The binder covered a largely helical surface of a helix-turn-helix transcriptional regulator from Oceanospirillales, where aromatic and aliphatic side chains lay among polar and charged ones.

The target sequence was: MQFSVFIQKHGDDEVAAMLGVKKRTVSSWRRMERAPTPEQAYNIIEKTQQVVDWQGIYQPYVTYRKRQKSKKQSMLTQHNTQQTTNKH

The starting binder, a nanobody, was: QVQLVEYGGGSVQAGGYLRLSCVASGSIRSIKMMGWYRQAPGKERELVASIMSFSHKYYADSVKGRFTISRDNAKNTVYLQMNSLKPEDTAVYYCAAVAFGDGISLYWGQGTQVTVSS

Every structure here was modeled, so every effect on binding is a prediction. Residues are numbered sequentially along each chain, not by an antibody scheme. All mutations were in the binder, and each trial was made from and compared with the incumbent, the best design up to that point.

Trial 1 combined Y58I+G103E, and predicted binding was stronger. In CDR2, the tyrosine had rested on target I45 and hydrogen-bonded to Q50; isoleucine gave up that bond but packed against Y42, I45, E46 and Q50. In CDR3, glycine had only grazed target R65, whereas glutamate formed salt bridges with R65 and K69. Broader packing and complementary charge could each have helped, and both mutations were carried forward.

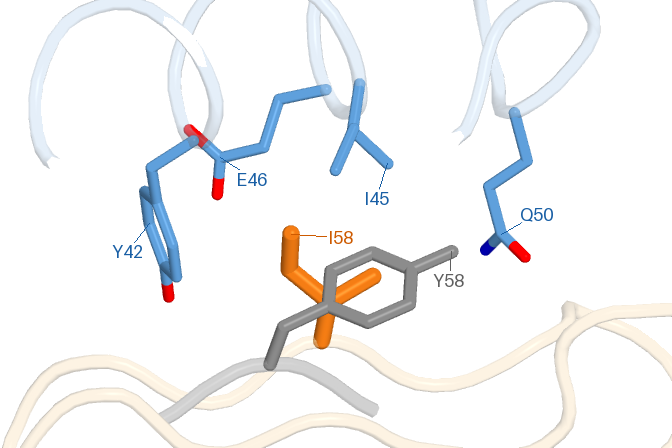
Y58I beside target Y42, I45, E46 and Q50, with the old side chain gray, the new one orange and the target's residues blue. Here and below, any dashes link polar atoms that lie close in one sampled model; the discussion ignores those that don't recur across predictions.

With G35D+K57P+A96R in trial 2, computed binding went down sharply. Binder G35 (CDR1) and A96 (CDR3) had both just brushed target W54. Aspartate now hydrogen-bonded to it and arginine to Q55, while proline lost the backbone bond from position 57 to target Y42. The new bonds may not have repaid the cost of burying charges near an aromatic ring.

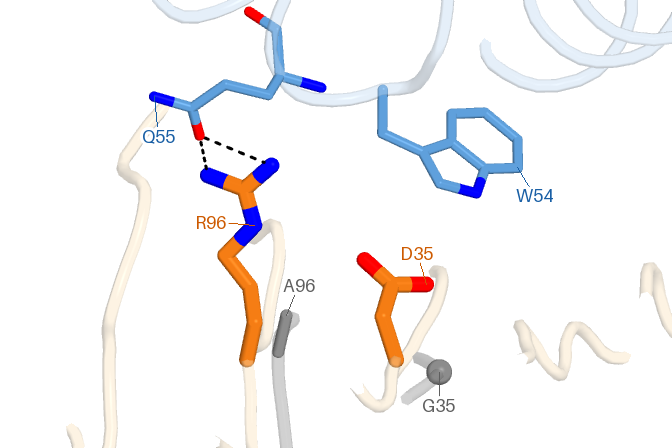
A96R and G35D with target W54 and Q55.

Trial 3, Y59H+I104K, was predicted to be very harmful. Histidine in CDR2 kept the backbone hydrogen bond to target Q50. In CDR3, however, isoleucine had packed against target Y58, Y61 and V62, and lysine hardly reached V62. Leaving this hydrophobic patch uncovered was the likelier cause.

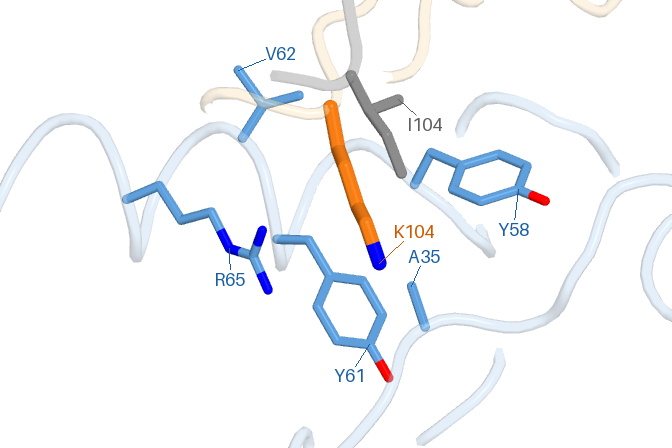
I104K among target Y58, Y61, V62 and R65.

Predicted affinity fell steeply with H56I+E103I in trial 4. CDR2 position 56 lay against target Y42 with either side chain. Isoleucine at 103 touched target R65 but could form neither of glutamate's salt bridges, suggesting that these basic residues preferred an acidic partner.

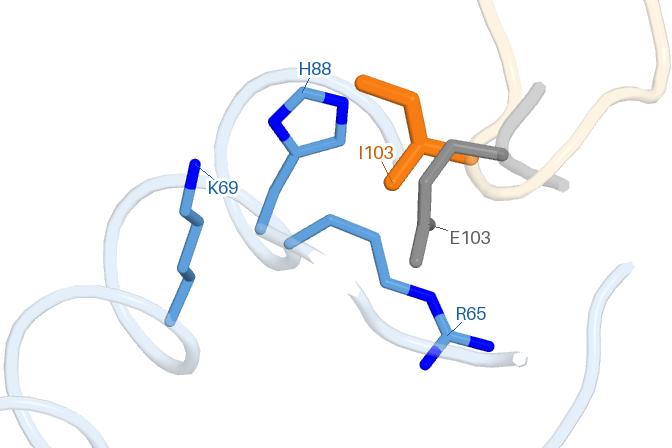
E103I near target R65 and K69.

In trial 5, K32R+I51E left computed binding about the same. Arginine in CDR1 met target P38 as lysine had, and CDR2 position 51 remained at the fringe of target W54. Neither position seemed to contribute much, and neither mutation was kept.

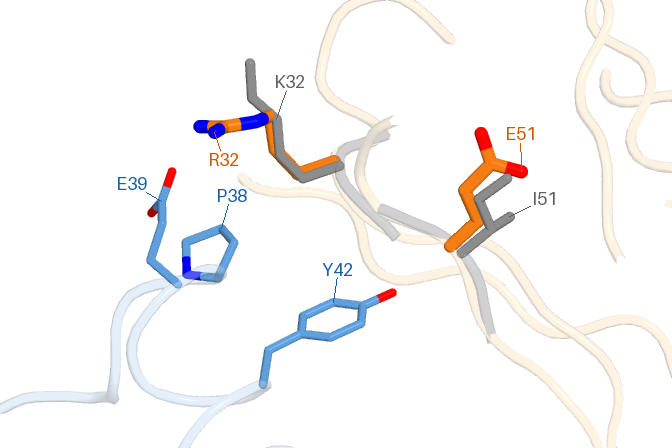
K32R and I51E with target P38, E39 and Y42.

For G35D+L106N, trial 6, predicted binding was far weaker. The variant could not be placed reliably on the target, so its contacts were unknown. The incumbent's L106, in CDR3, had packed against target Y58 and Q59. A shorter, polar side chain there, or a charge beside target W54, might have been responsible.

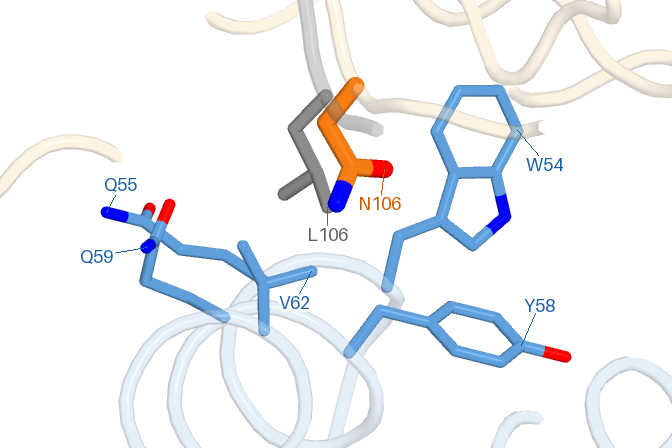
L106N, laid onto the incumbent's pose, near target W54, Q55, Y58, Q59 and V62.

Trial 7 brought Y59I+L106E, and predicted affinity fell a long way. The backbone bond from binder position 59 to target Q50 again survived. Glutamate at 106 lost leucine's packing and only skimmed target Q55, Q59 and V62, consistent with a site better suited to a nonpolar group.

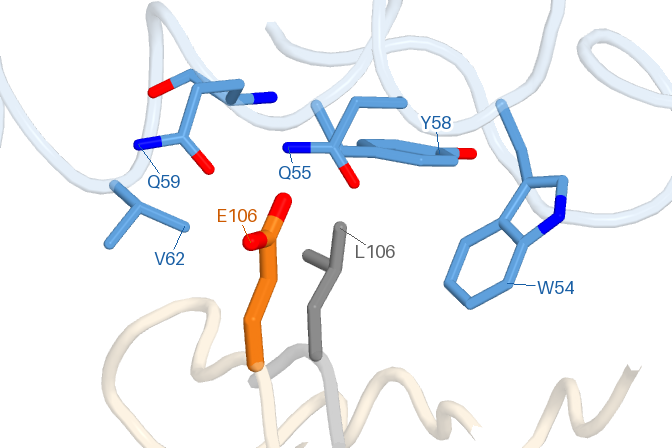
L106E with target Q55, Y58, Q59 and V62.

G35L+I58R, in trial 8, was predicted to be severely harmful. Leucine packed on target W54, which glycine had scarcely touched, but arginine retained only Y42 of isoleucine's four partners. The framework hydrogen bond from binder Y37 to target D53 also disappeared. Crowding at 35 and lost packing at 58 were both plausible causes.

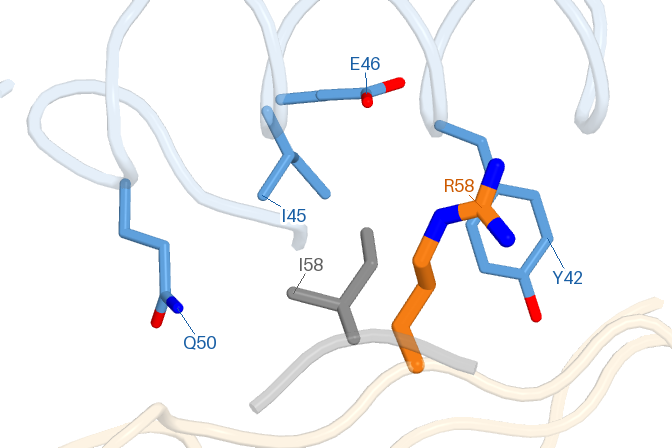
I58R beside target Y42, I45, E46 and Q50.

Trial 9 made the single mutation V98N, and computed binding went down greatly. This CDR3 residue contacted target W54 and Y58 before and after, so the difference probably lay in its chemistry. An amide held against two aromatic rings gives up water with little in return, a cost valine does not pay.

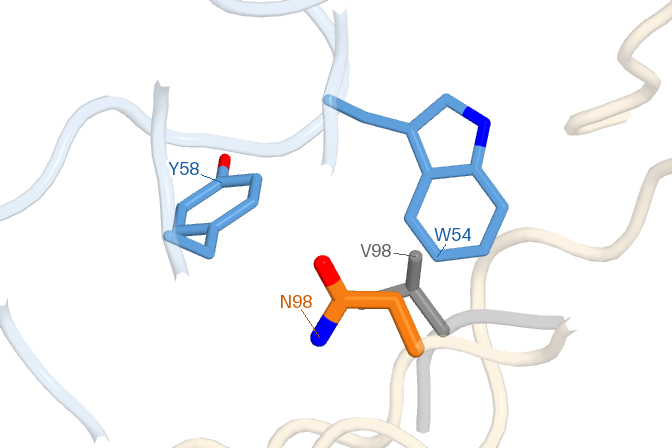
V98N against target W54 and Y58.

Predicted binding was weaker for S50T+I58D in trial 10. In CDR2, threonine kept serine's contact with target W54 and added packing and a hydrogen bond to Y42. Aspartate, like arginine before it, lost target I45, E46 and Q50. That opposite charges shed the same contacts suggested a need for nonpolar bulk at 58.

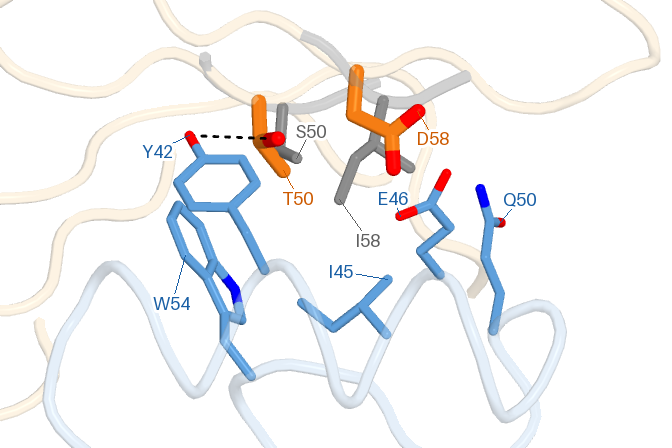
I58D and S50T with target Y42, I45, E46, Q50 and W54.

M34V, in trial 11, was predicted to be harmless but no help, and was set aside. This CDR1 methionine had been marginally in touch with target W54, and valine made no lasting contact, so there was apparently little to lose.

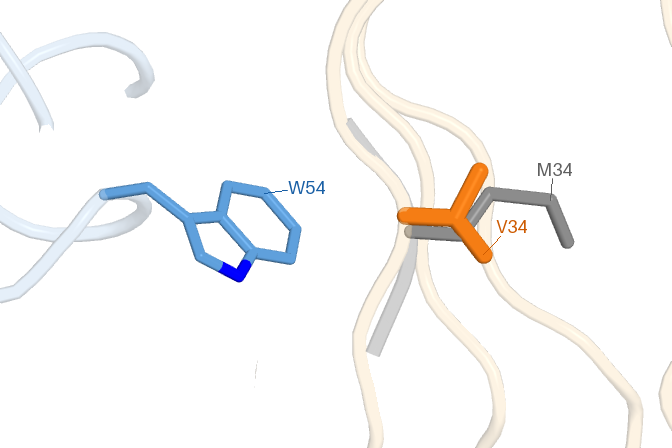
M34V near target W54.

Trial 12 paired M34Y+S50Y, and predicted affinity held roughly level. Tyrosine at 34 stayed clear of the target, while tyrosine at 50 reached beyond target W54 to Y42 and I45. The site evidently had room for a ring, but the extra contact brought no net gain, and the incumbent stayed.

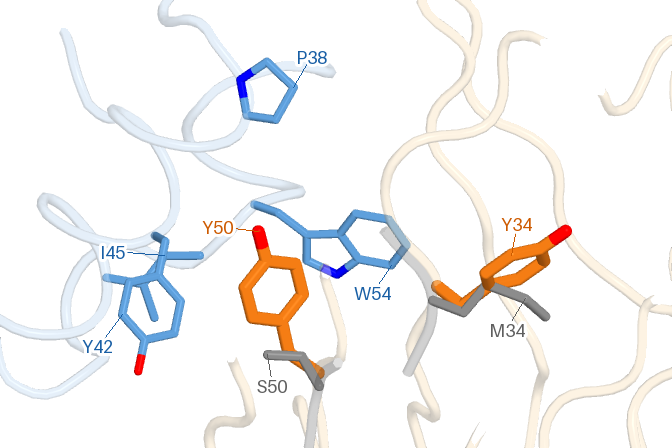
S50Y and M34Y with target P38, Y42, I45 and W54.

With M52F alone in trial 13, computed binding went up. The CDR2 methionine had lain on target P38 and E39; phenylalanine packed on Y42 instead. Binder F54 now met P38, while binder L47 gained packing and S50 a hydrogen bond with target W54. Pairing two aromatic rings may have seated the loop better. This design became the incumbent.

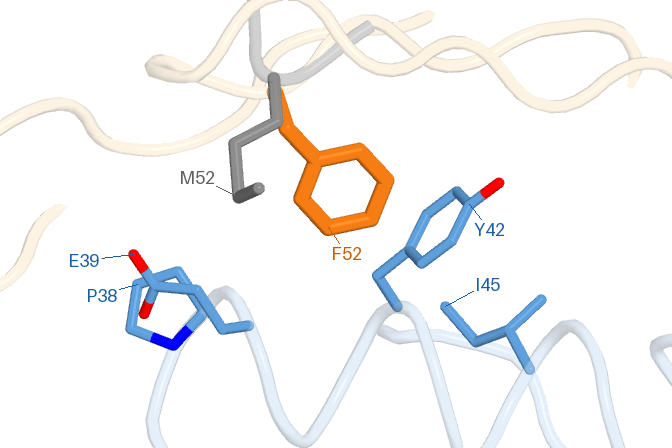
M52F among target P38, E39, Y42 and I45.

Trial 14 introduced M33I+H56K+L106I, and predicted affinity rose. Isoleucine at CDR1 position 33 kept methionine's contacts with target P38, W54 and Y58, and lysine kept histidine's with Y42. Isoleucine at 106 added target V62 to Y58 and Q59. Branched side chains may have fitted more snugly, but no single mutation could be credited. All three were retained.

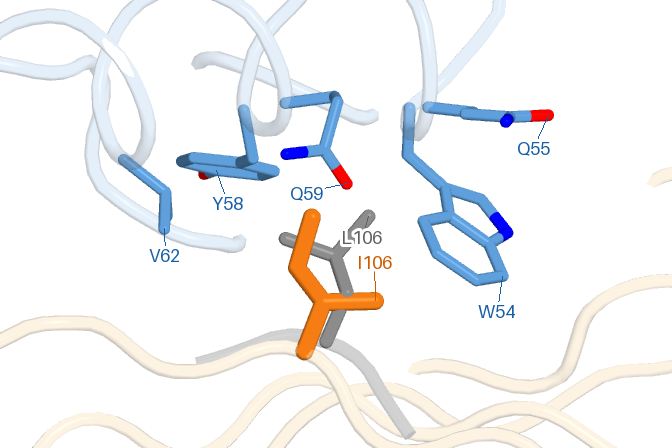
L106I with target Y58, Q59 and V62.

Under S50R+I106V, in trial 15, predicted binding was much weaker. No dependable arrangement of the complex emerged, leaving the explanation uncertain. Arginine put a long, charged side chain where serine had hydrogen-bonded to target W54, and valine shortened one that had spanned target Y58, Q59 and V62.

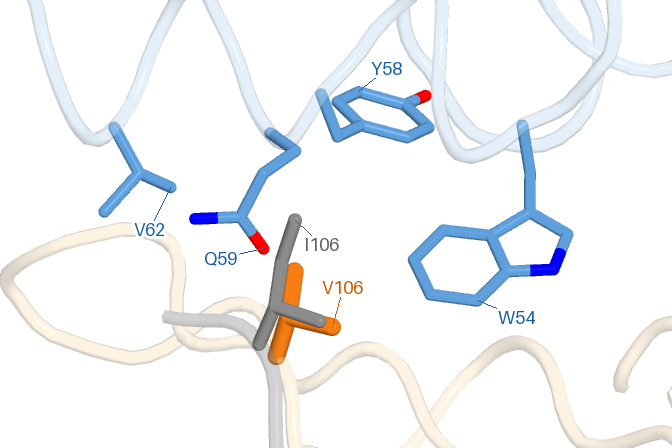
I106V near target W54, Y58, Q59 and V62.

Trial 16, Y59W+F100T+I104V, was predicted to be harmful. Tryptophan preserved the backbone bond to target Q50. In CDR3, threonine kept phenylalanine's contact with target P38 but lost Y58, and valine still met target Y58 and Y61 but lost V62. The smaller side chains probably covered too little of this hydrophobic surface.

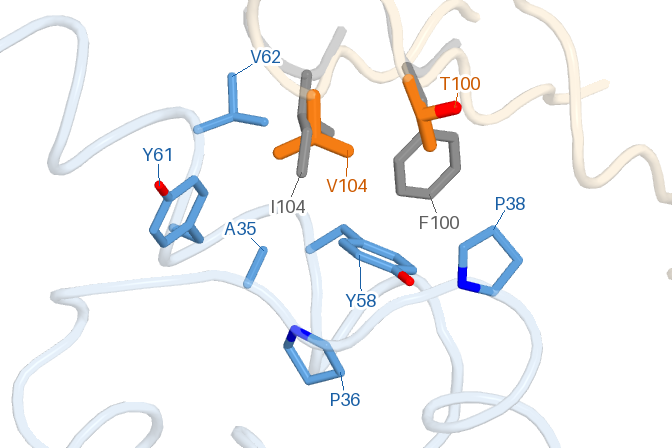
I104V and F100T with target P38, Y58, Y61 and V62.

K57L+I106F followed in trial 17, and computed binding went up. Binder position 57 remained at the edge of target Y42. Phenylalanine at 106 gave up target V62, kept Y58 and Q59, and added W54 and Q55. Framework W108 gained a hydrogen bond to target Q59, although binder E103 lost its salt bridge to R65. The ring's wider reach was the likelier source of the gain, and both mutations were kept.

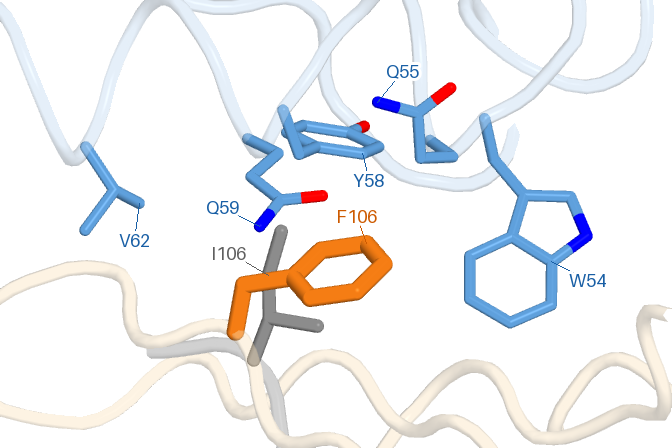
I106F among target W54, Q55, Y58, Q59 and V62.

That design was the best overall, with a confidently modeled interface and far stronger predicted binding than the start. It carried M33I+M52F+H56K+K57L+Y58I+G103E+L106F.

Its sequence was: QVQLVEYGGGSVQAGGYLRLSCVASGSIRSIKIMGWYRQAPGKERELVASIFSFSKLIYADSVKGRFTISRDNAKNTVYLQMNSLKPEDTAVYYCAAVAFGDEISFYWGQGTQVTVSS

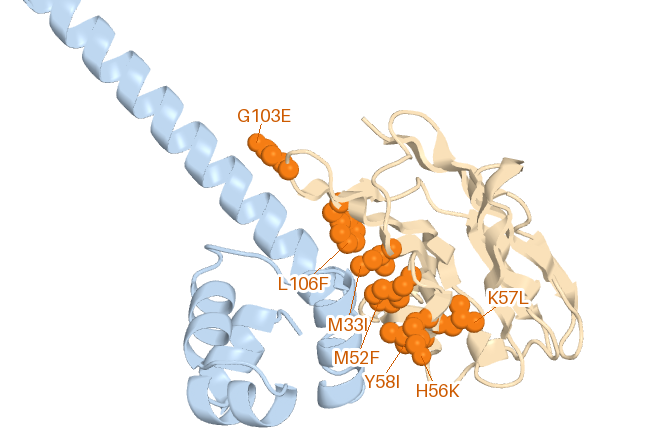
The final complex, with the target pale blue, the binder pale orange and the side chains that differ from the start as orange spheres.

The predictions favored a binder that covered target W54 and Y58 with nonpolar side chains: isoleucine at 33, valine at 98, phenylalanine at 100 and 106, and isoleucine at 104, which also reached target Y61 and V62. Around target Y42 and I45, they favored an aromatic ring at binder 52 and a branched hydrophobe at 58. Polar contacts completed the interface, with binder E103 paired to target K69, Y37 bonded to D53, S50 to W54, W108 to Q59, and the backbone of 59 to Q50. Binder positions 32, 34 and 51 appeared tolerant.

The clearest thing to avoid was a polar amide at binder 98. On the less certain evidence of combined mutations, the predictions also disfavored charge at 50, 58, 96 or 104, polar side chains at 106, replacing G35, shrinking 100 or 104, and removing the acid at 103.